# Minibinder substitutions against a putative pterin-4-alpha-carbinolamine dehydratase

The target was a putative pterin-4-alpha-carbinolamine dehydratase from Azoarcus sp.

Target sequence: MLNELSTRKCTPCQGGMPALDRSEAERYLSQAPGWSLADNGSRIERHYSFRDYRSALRFVVDLSQLAEDEGHHPDISFGWGHATVSWQTKKIKGLHENDFIMAAKTDQIAGDGNGSA

Starting minibinder: MEELEFDYEGIASAILEELKKNGSFRLTLYSNDDDGDYLTLEVEFDEDEFNEEDLEELKEAFIMILRWFFRRD

All structures and binding effects here are model predictions, and experiments might show something different.

## The strand edge and flanking helix

Design 1 combined D37N, E42R, V43I and F69N, which the model said greatly weakened the interface. Binder D37 had hydrogen-bonded to target H73, and F69 had rested against the same histidine. Binder E42 and V43 had lain along the target strand around F78. The variant had no reliable docked structure, so the damage could not be located, although disturbing both partners of H73 was a plausible cause.

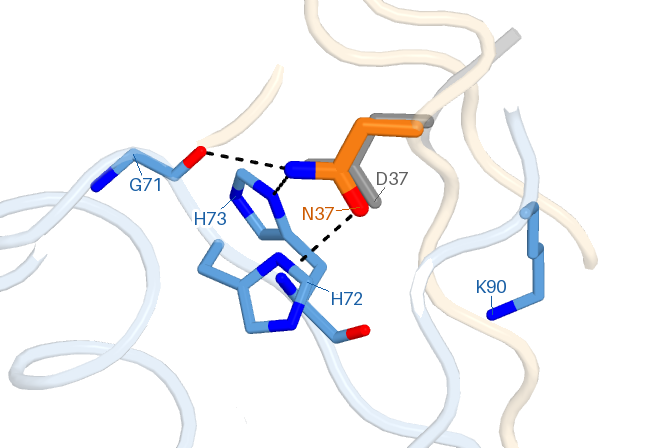
D37N near target G71, H72, H73 and K90, with the old side chain gray, the new one orange and target residues blue. Throughout, dashed lines are the polar contacts of just the one model drawn; the discussion ignores those that don't recur across predictions.

Following D34E, Y38V, E42M and F50L in design 2, the target was predicted to be bound far worse than by the starting design. Binder M42 preserved the backbone pairing with target I76 and F78, and L50 still met target Y53. However, V38 lacked the tyrosine's backbone hydrogen bond to target K90, and the binder's bonds to target H82 and W80 disappeared. Shrinking two aromatic residues may have loosened both ends of the interface.

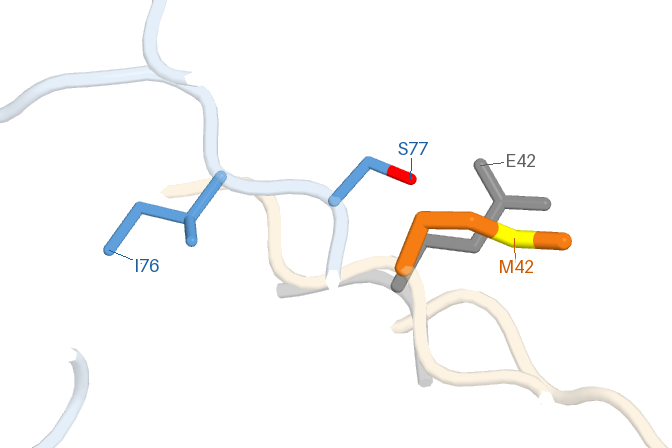
E42M beside target I76 and S77.

Design 3 introduced L16V, D33K, E57L and W68I, and the modelled complex showed improved binding. Binder K33 reached target E68, where the aspartate had made no lasting contact and would have presented a like charge. Binder L57 stayed against target R54, while V16 lay outside the interface. The smaller I68 gave up target V61 and touched E68, and binder M64 and I65 now covered V61, suggesting a closer fit between helices. All four substitutions were carried forward in the best design so far.

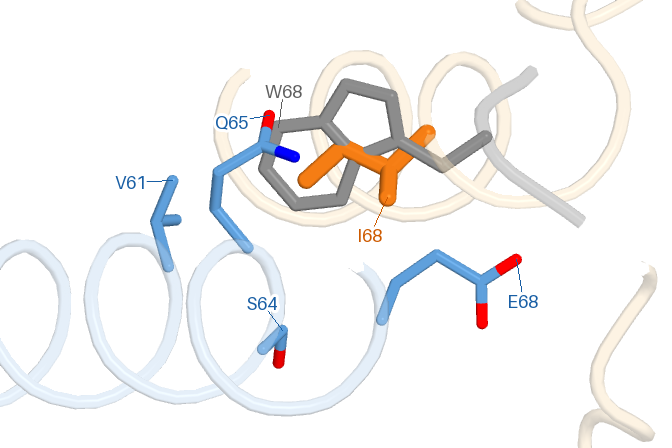
W68I among target V61, S64, Q65 and E68.

Design 4, with E44L, D54M, L57W and A61M, was predicted to roughly match design 3. Binder A61 had touched only target L57, whereas methionine also reached V60, V61 and F78. Binder M54 added target W80, but binder L58 lost target Y53. The hydrophobic patch evidently had room for more bulk, yet the extra contacts brought no net gain, and the substitutions were not kept.

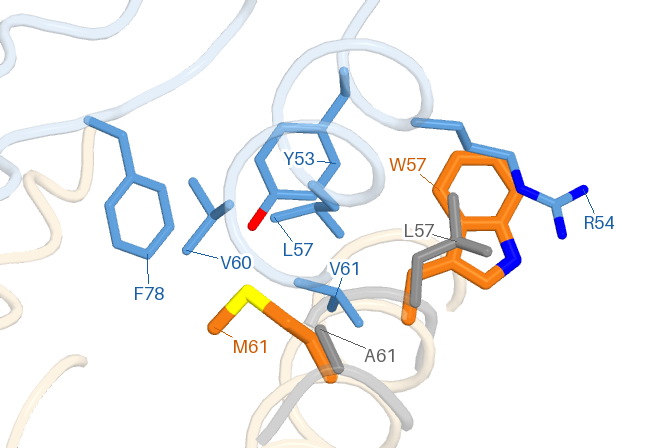
A61M and L57W with target Y53, R54, L57, V60, V61 and F78.

Design 5 carried L41E, L58K and I68M, and the model indicated a much weaker interface. Binder L41 had covered target I76 and F78, and L58 had covered target Y53, L57 and F78. No dependable binding arrangement emerged. Burying charges in this nonpolar patch seemed a likelier cause than the milder change at binder position 68.

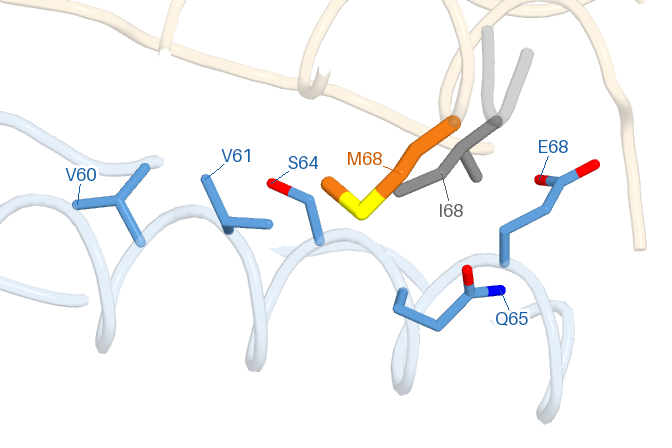
I68M, with the variant laid onto the earlier design's pose, near target V60, V61, S64, Q65 and E68.

## Around target H73

After N32K and D37A in design 6, the target was expected to be bound far worse than by design 3. Binder N32 had only grazed target E68, so little was lost there directly. Alanine at 37 still touched target H73 but could not reproduce the aspartate's hydrogen bonds. The binder also lost the D34 salt bridge to target K91 and the Y38 backbone bond to target K90, suggesting that D37 helped position the whole loop.

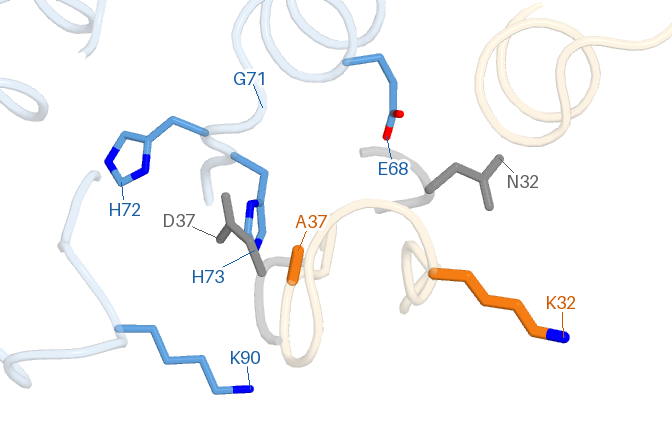
D37A and N32K near target E68, G71, H72, H73 and K90.

With L39N, E42T and R71P, the complex of design 7 showed impaired binding in the prediction. Binder L39 had spanned target H73, P74 and I76, but asparagine retained only H73, and neighbouring binder L41 lost target F78. Binder T42 preserved the strand pairing, and position 71 had no regular target contact in either form. The loss of leucine's nonpolar surface was the most apparent explanation.

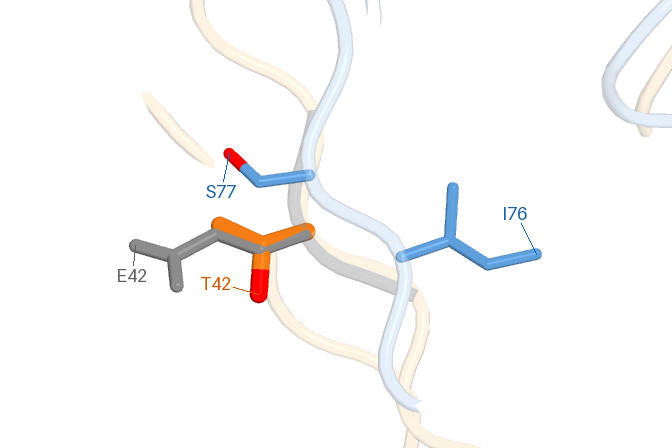
E42T beside target I76 and S77.

Design 8, bearing D37S, T40V and A61F, was computed to bind about as well as design 3, which remained the reference. Binder S37 kept a hydrogen bond to target H73, something alanine had not offered. V40 lost threonine's hydrogen bond to target D75 but maintained the backbone pairing. Binder F61 reached target V60, V61 and F78, while binder L58 left F78. Gains and losses may have cancelled.

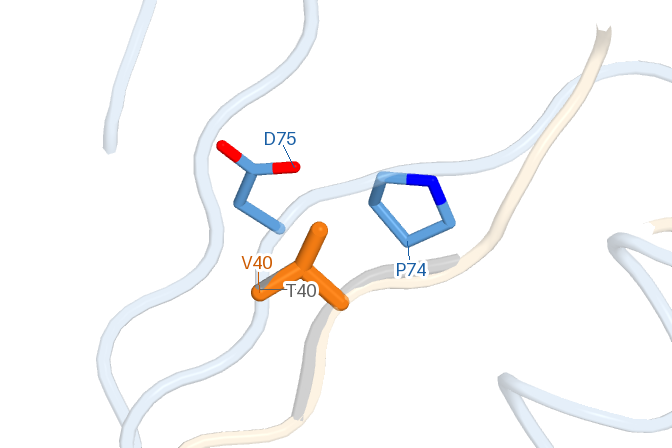
T40V beside target P74 and D75.

Design 9 made K33R and F69Y, and the model said the interface was strengthened. Where lysine had simply touched target E68, binder R33 hydrogen-bonded to the backbone of target E68 and D69 and lay against G71. Binder Y69 kept phenylalanine's contacts with target E68 and H73 and added a hydrogen bond to the S64 backbone. Both substitutions plausibly helped by supplying donors to backbone carbonyls, despite the loss of the salt bridge from binder D34 to target K91. This became the best design so far.

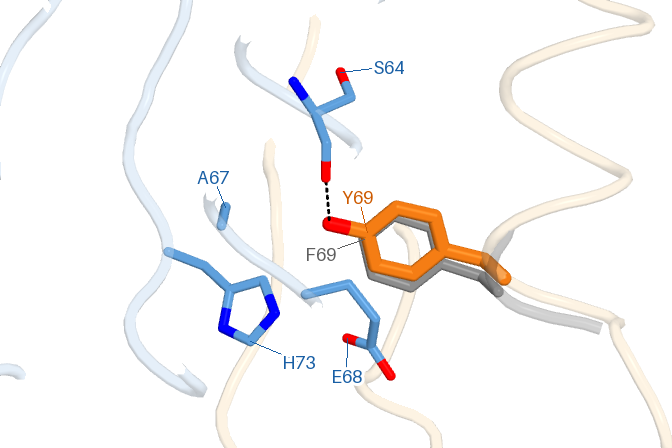
F69Y with target S64, A67, E68 and H73.

Following L39S, E42P, D54Q and A61L in design 10, predicted binding was far worse than for design 9. The model could not place the binder with confidence. Serine removed most of the side chain with which binder L39 had contacted target S64, H73, P74 and I76. Proline at binder position 42 lacked the amide hydrogen used in strand pairing. Either change might have been enough.

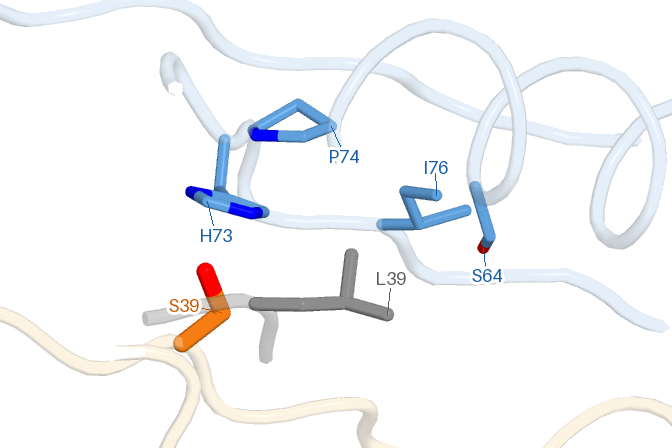
L39S near target S64, H73, P74 and I76.

Design 11 combined R33T, D37E, I65M and I68P, and its complex showed severely impaired binding in the model, with no trustworthy docking geometry. Threonine was probably too short to replace binder R33's backbone contacts. Glutamate kept the charge of binder D37, which by now also paired with target K90, but altered its reach. Proline may also have distorted the binder helix facing target Q65 and E68.

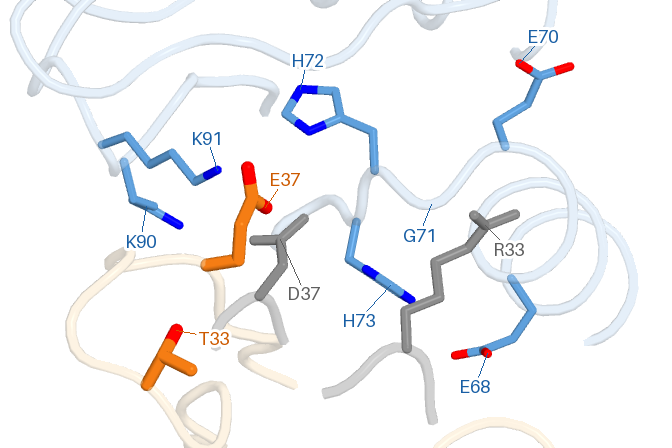
D37E and R33T near target E68, E70, G71, H72, H73, K90 and K91.

Design 12, with Y38V, V43N and Y69L, was predicted to underperform design 9 by a wide margin. Binder V38 again lacked the backbone bond to target K90. Binder L69 touched target E68 but lost S64 and H73, and the hydrogen bonds from binder S31, N32 and R33 to target E68 vanished. A new bond from binder N43 to target Y53 apparently could not compensate.

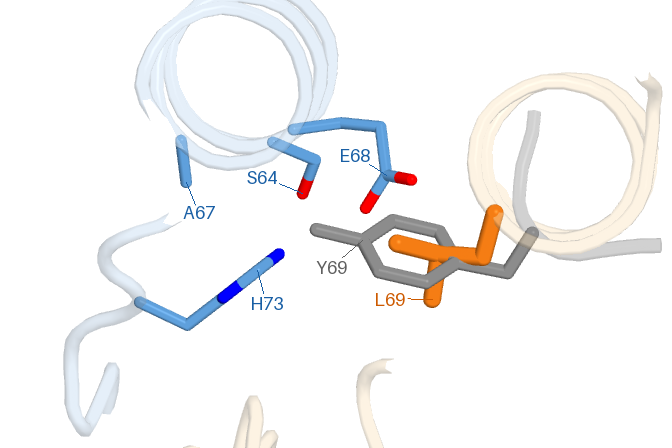
Y69L with target S64, A67, E68 and H73.

Design 13 paired L39H with A61W, which the model said sharply weakened the interface. Binder H39 hydrogen-bonded to the target H73 backbone but gave up S64 and I76. Binder W61 spread over target L57, V60, V61 and F78 and bonded to S64, while binder residues 31–33 lost their bonds to target E68. Losing the leucine, wedging in tryptophan, or both may have shifted the binder.

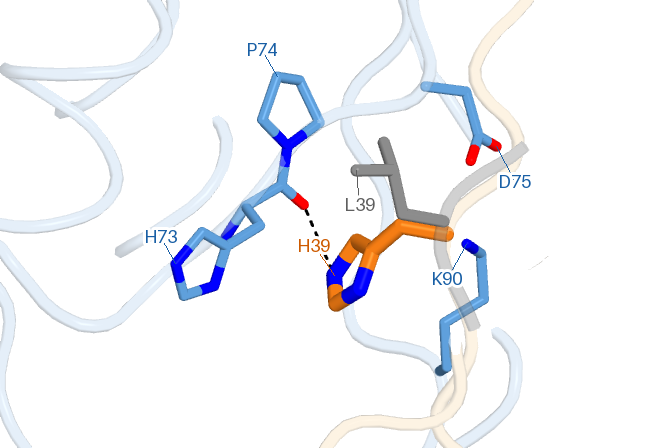
L39H, with the old binder laid onto the new pose, near target H73, P74, D75 and K90.

## Target F78 and the wider interface

After R33G, E44M, L57V and M64F in design 14, the target was predicted to be bound worse than by design 9. Glycine erased binder R33's contacts, and binder N32 lost its bond to target E68. Binder M44 added packing against target S77 and F78, V57 moved from target R54 to target L57, and F64 stayed on target V61. The loosened loop, together with binder L41 leaving target F78, probably outweighed the additions.

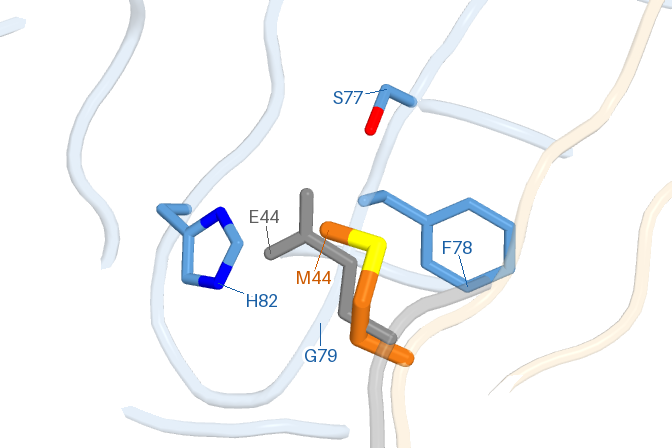
E44M with target S77, F78, G79 and H82.

With V43T, E49K and R71S, the complex of design 15 showed improved computed binding. Binder T43 kept valine's packing against target F78 and added a hydrogen bond to its backbone, while binder E44 lost its own backbone bond there. K49 only brushed target W80, which glutamate had packed against, and position 71 remained outside the interface. Threonine's hydroxyl was a plausible contributor, though the contacts did not fully explain the gain. All three substitutions were carried forward.

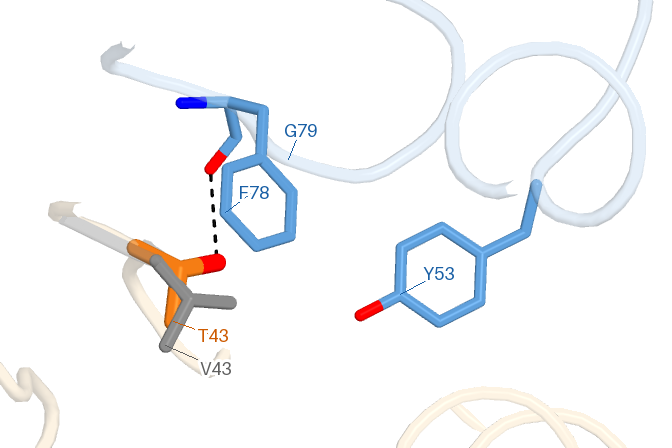
V43T with target Y53, F78 and G79.

Design 16, carrying R33T, L41A, D54N and Y69K, was predicted to fall far short of design 15. Binder T33 made no lasting contact, A41 scarcely reached target I76 and F78, and N54 lacked aspartate's bond to target W80. Binder K69 only skimmed target E68, despite their opposite charges, and lost tyrosine's contacts with S64 and H73. Several supports went at once, so none could be singled out.

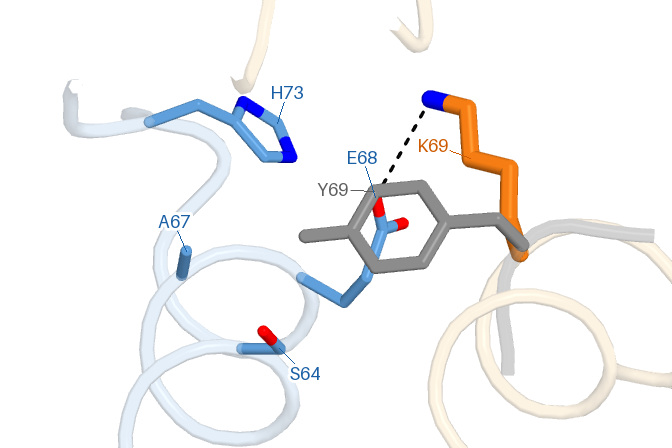
Y69K with target S64, A67, E68 and H73.

Design 17 made R26K and E42T, and the model said the interface stayed about as strong, leaving design 15 in place. Binder position 26 had no persistent target contact before or after. Binder T42 kept the backbone bonds to target I76 and F78 and touched S77. This tolerance suggested that position 42 worked mainly through its backbone, and that E42T had not been the main problem in design 7.

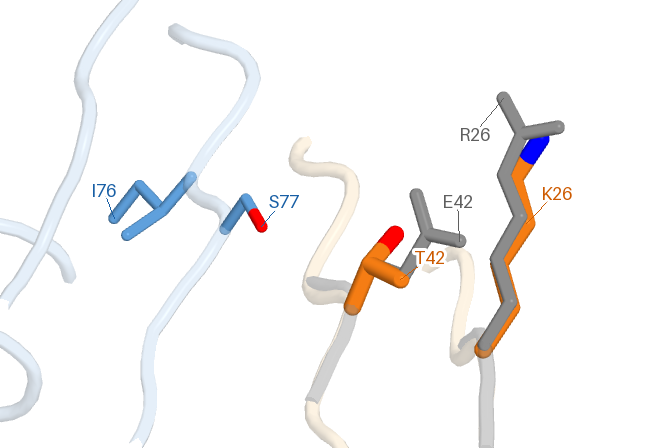
E42T and R26K, with target I76 and S77.

Following D37A, E42T and T43I in design 18, the target was expected to be bound far worse than by design 15. Binder A37 lost the hydrogen bonds to target H73 and the salt bridge to K90, and binder Y38 again lost its K90 bond. Binder I43 still touched target F78 but lacked threonine's hydrogen bond, although binder E44 regained its backbone pairing. Since E42T had just been tolerated, the other two substitutions were the suspects, particularly D37A given design 6.

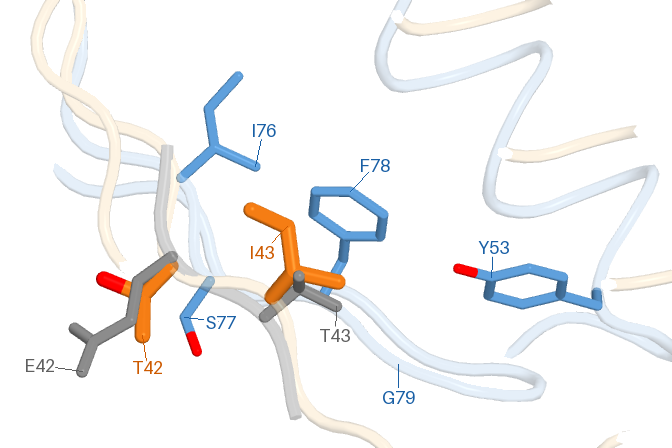
E42T and T43I with target Y53, I76, S77, F78 and G79.

## What the predictions favored

Design 15 was the best overall, with a confidently modelled interface and far better predicted binding than the start. Its net substitutions were L16V, D33R, V43T, E49K, E57L, W68I, F69Y and R71S.

Final minibinder: MEELEFDYEGIASAIVEELKKNGSFRLTLYSNRDDGDYLTLETEFDEDKFNEEDLELLKEAFIMILRIYFSRD

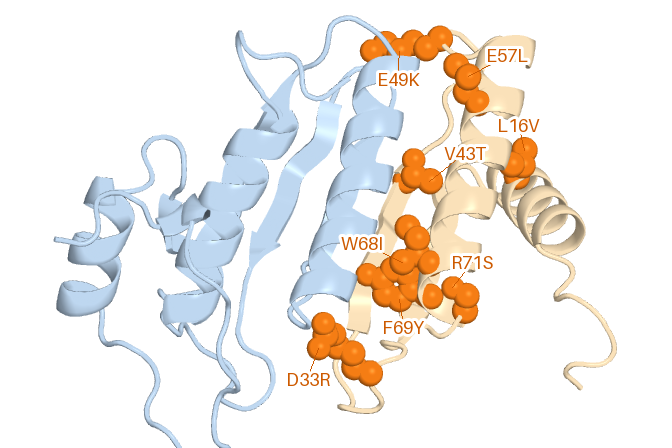
The final complex, with the target pale blue, the binder pale orange and side chains that differ from the start as orange spheres.

Most substitutions were tested in groups, so preferences at single positions remained inferences. The predictions favored a binder strand paired through positions 40 and 42 with target P74, I76 and F78. Leucines at binder positions 39, 41 and 58 covered the adjoining nonpolar surface, and the packing of positions 64, 65 and 68 extended it along the target helix. Larger side chains at binder position 61 added contacts without a net benefit.

Around this core, the predictions favored well-placed polar groups on the binder: R33 for the target E68 and D69 backbone, D37 for target H73 and K90, T43 for the target F78 backbone, and Y69 for the target S64 backbone. Binder Y38 was best retained beside target K90. The changes to avoid were polar or charged replacements for the core leucines, alanine at 37 or 41, short side chains at 33, loss of the aromatic ring at 38 or 69, and proline in the paired strand or contacting helix.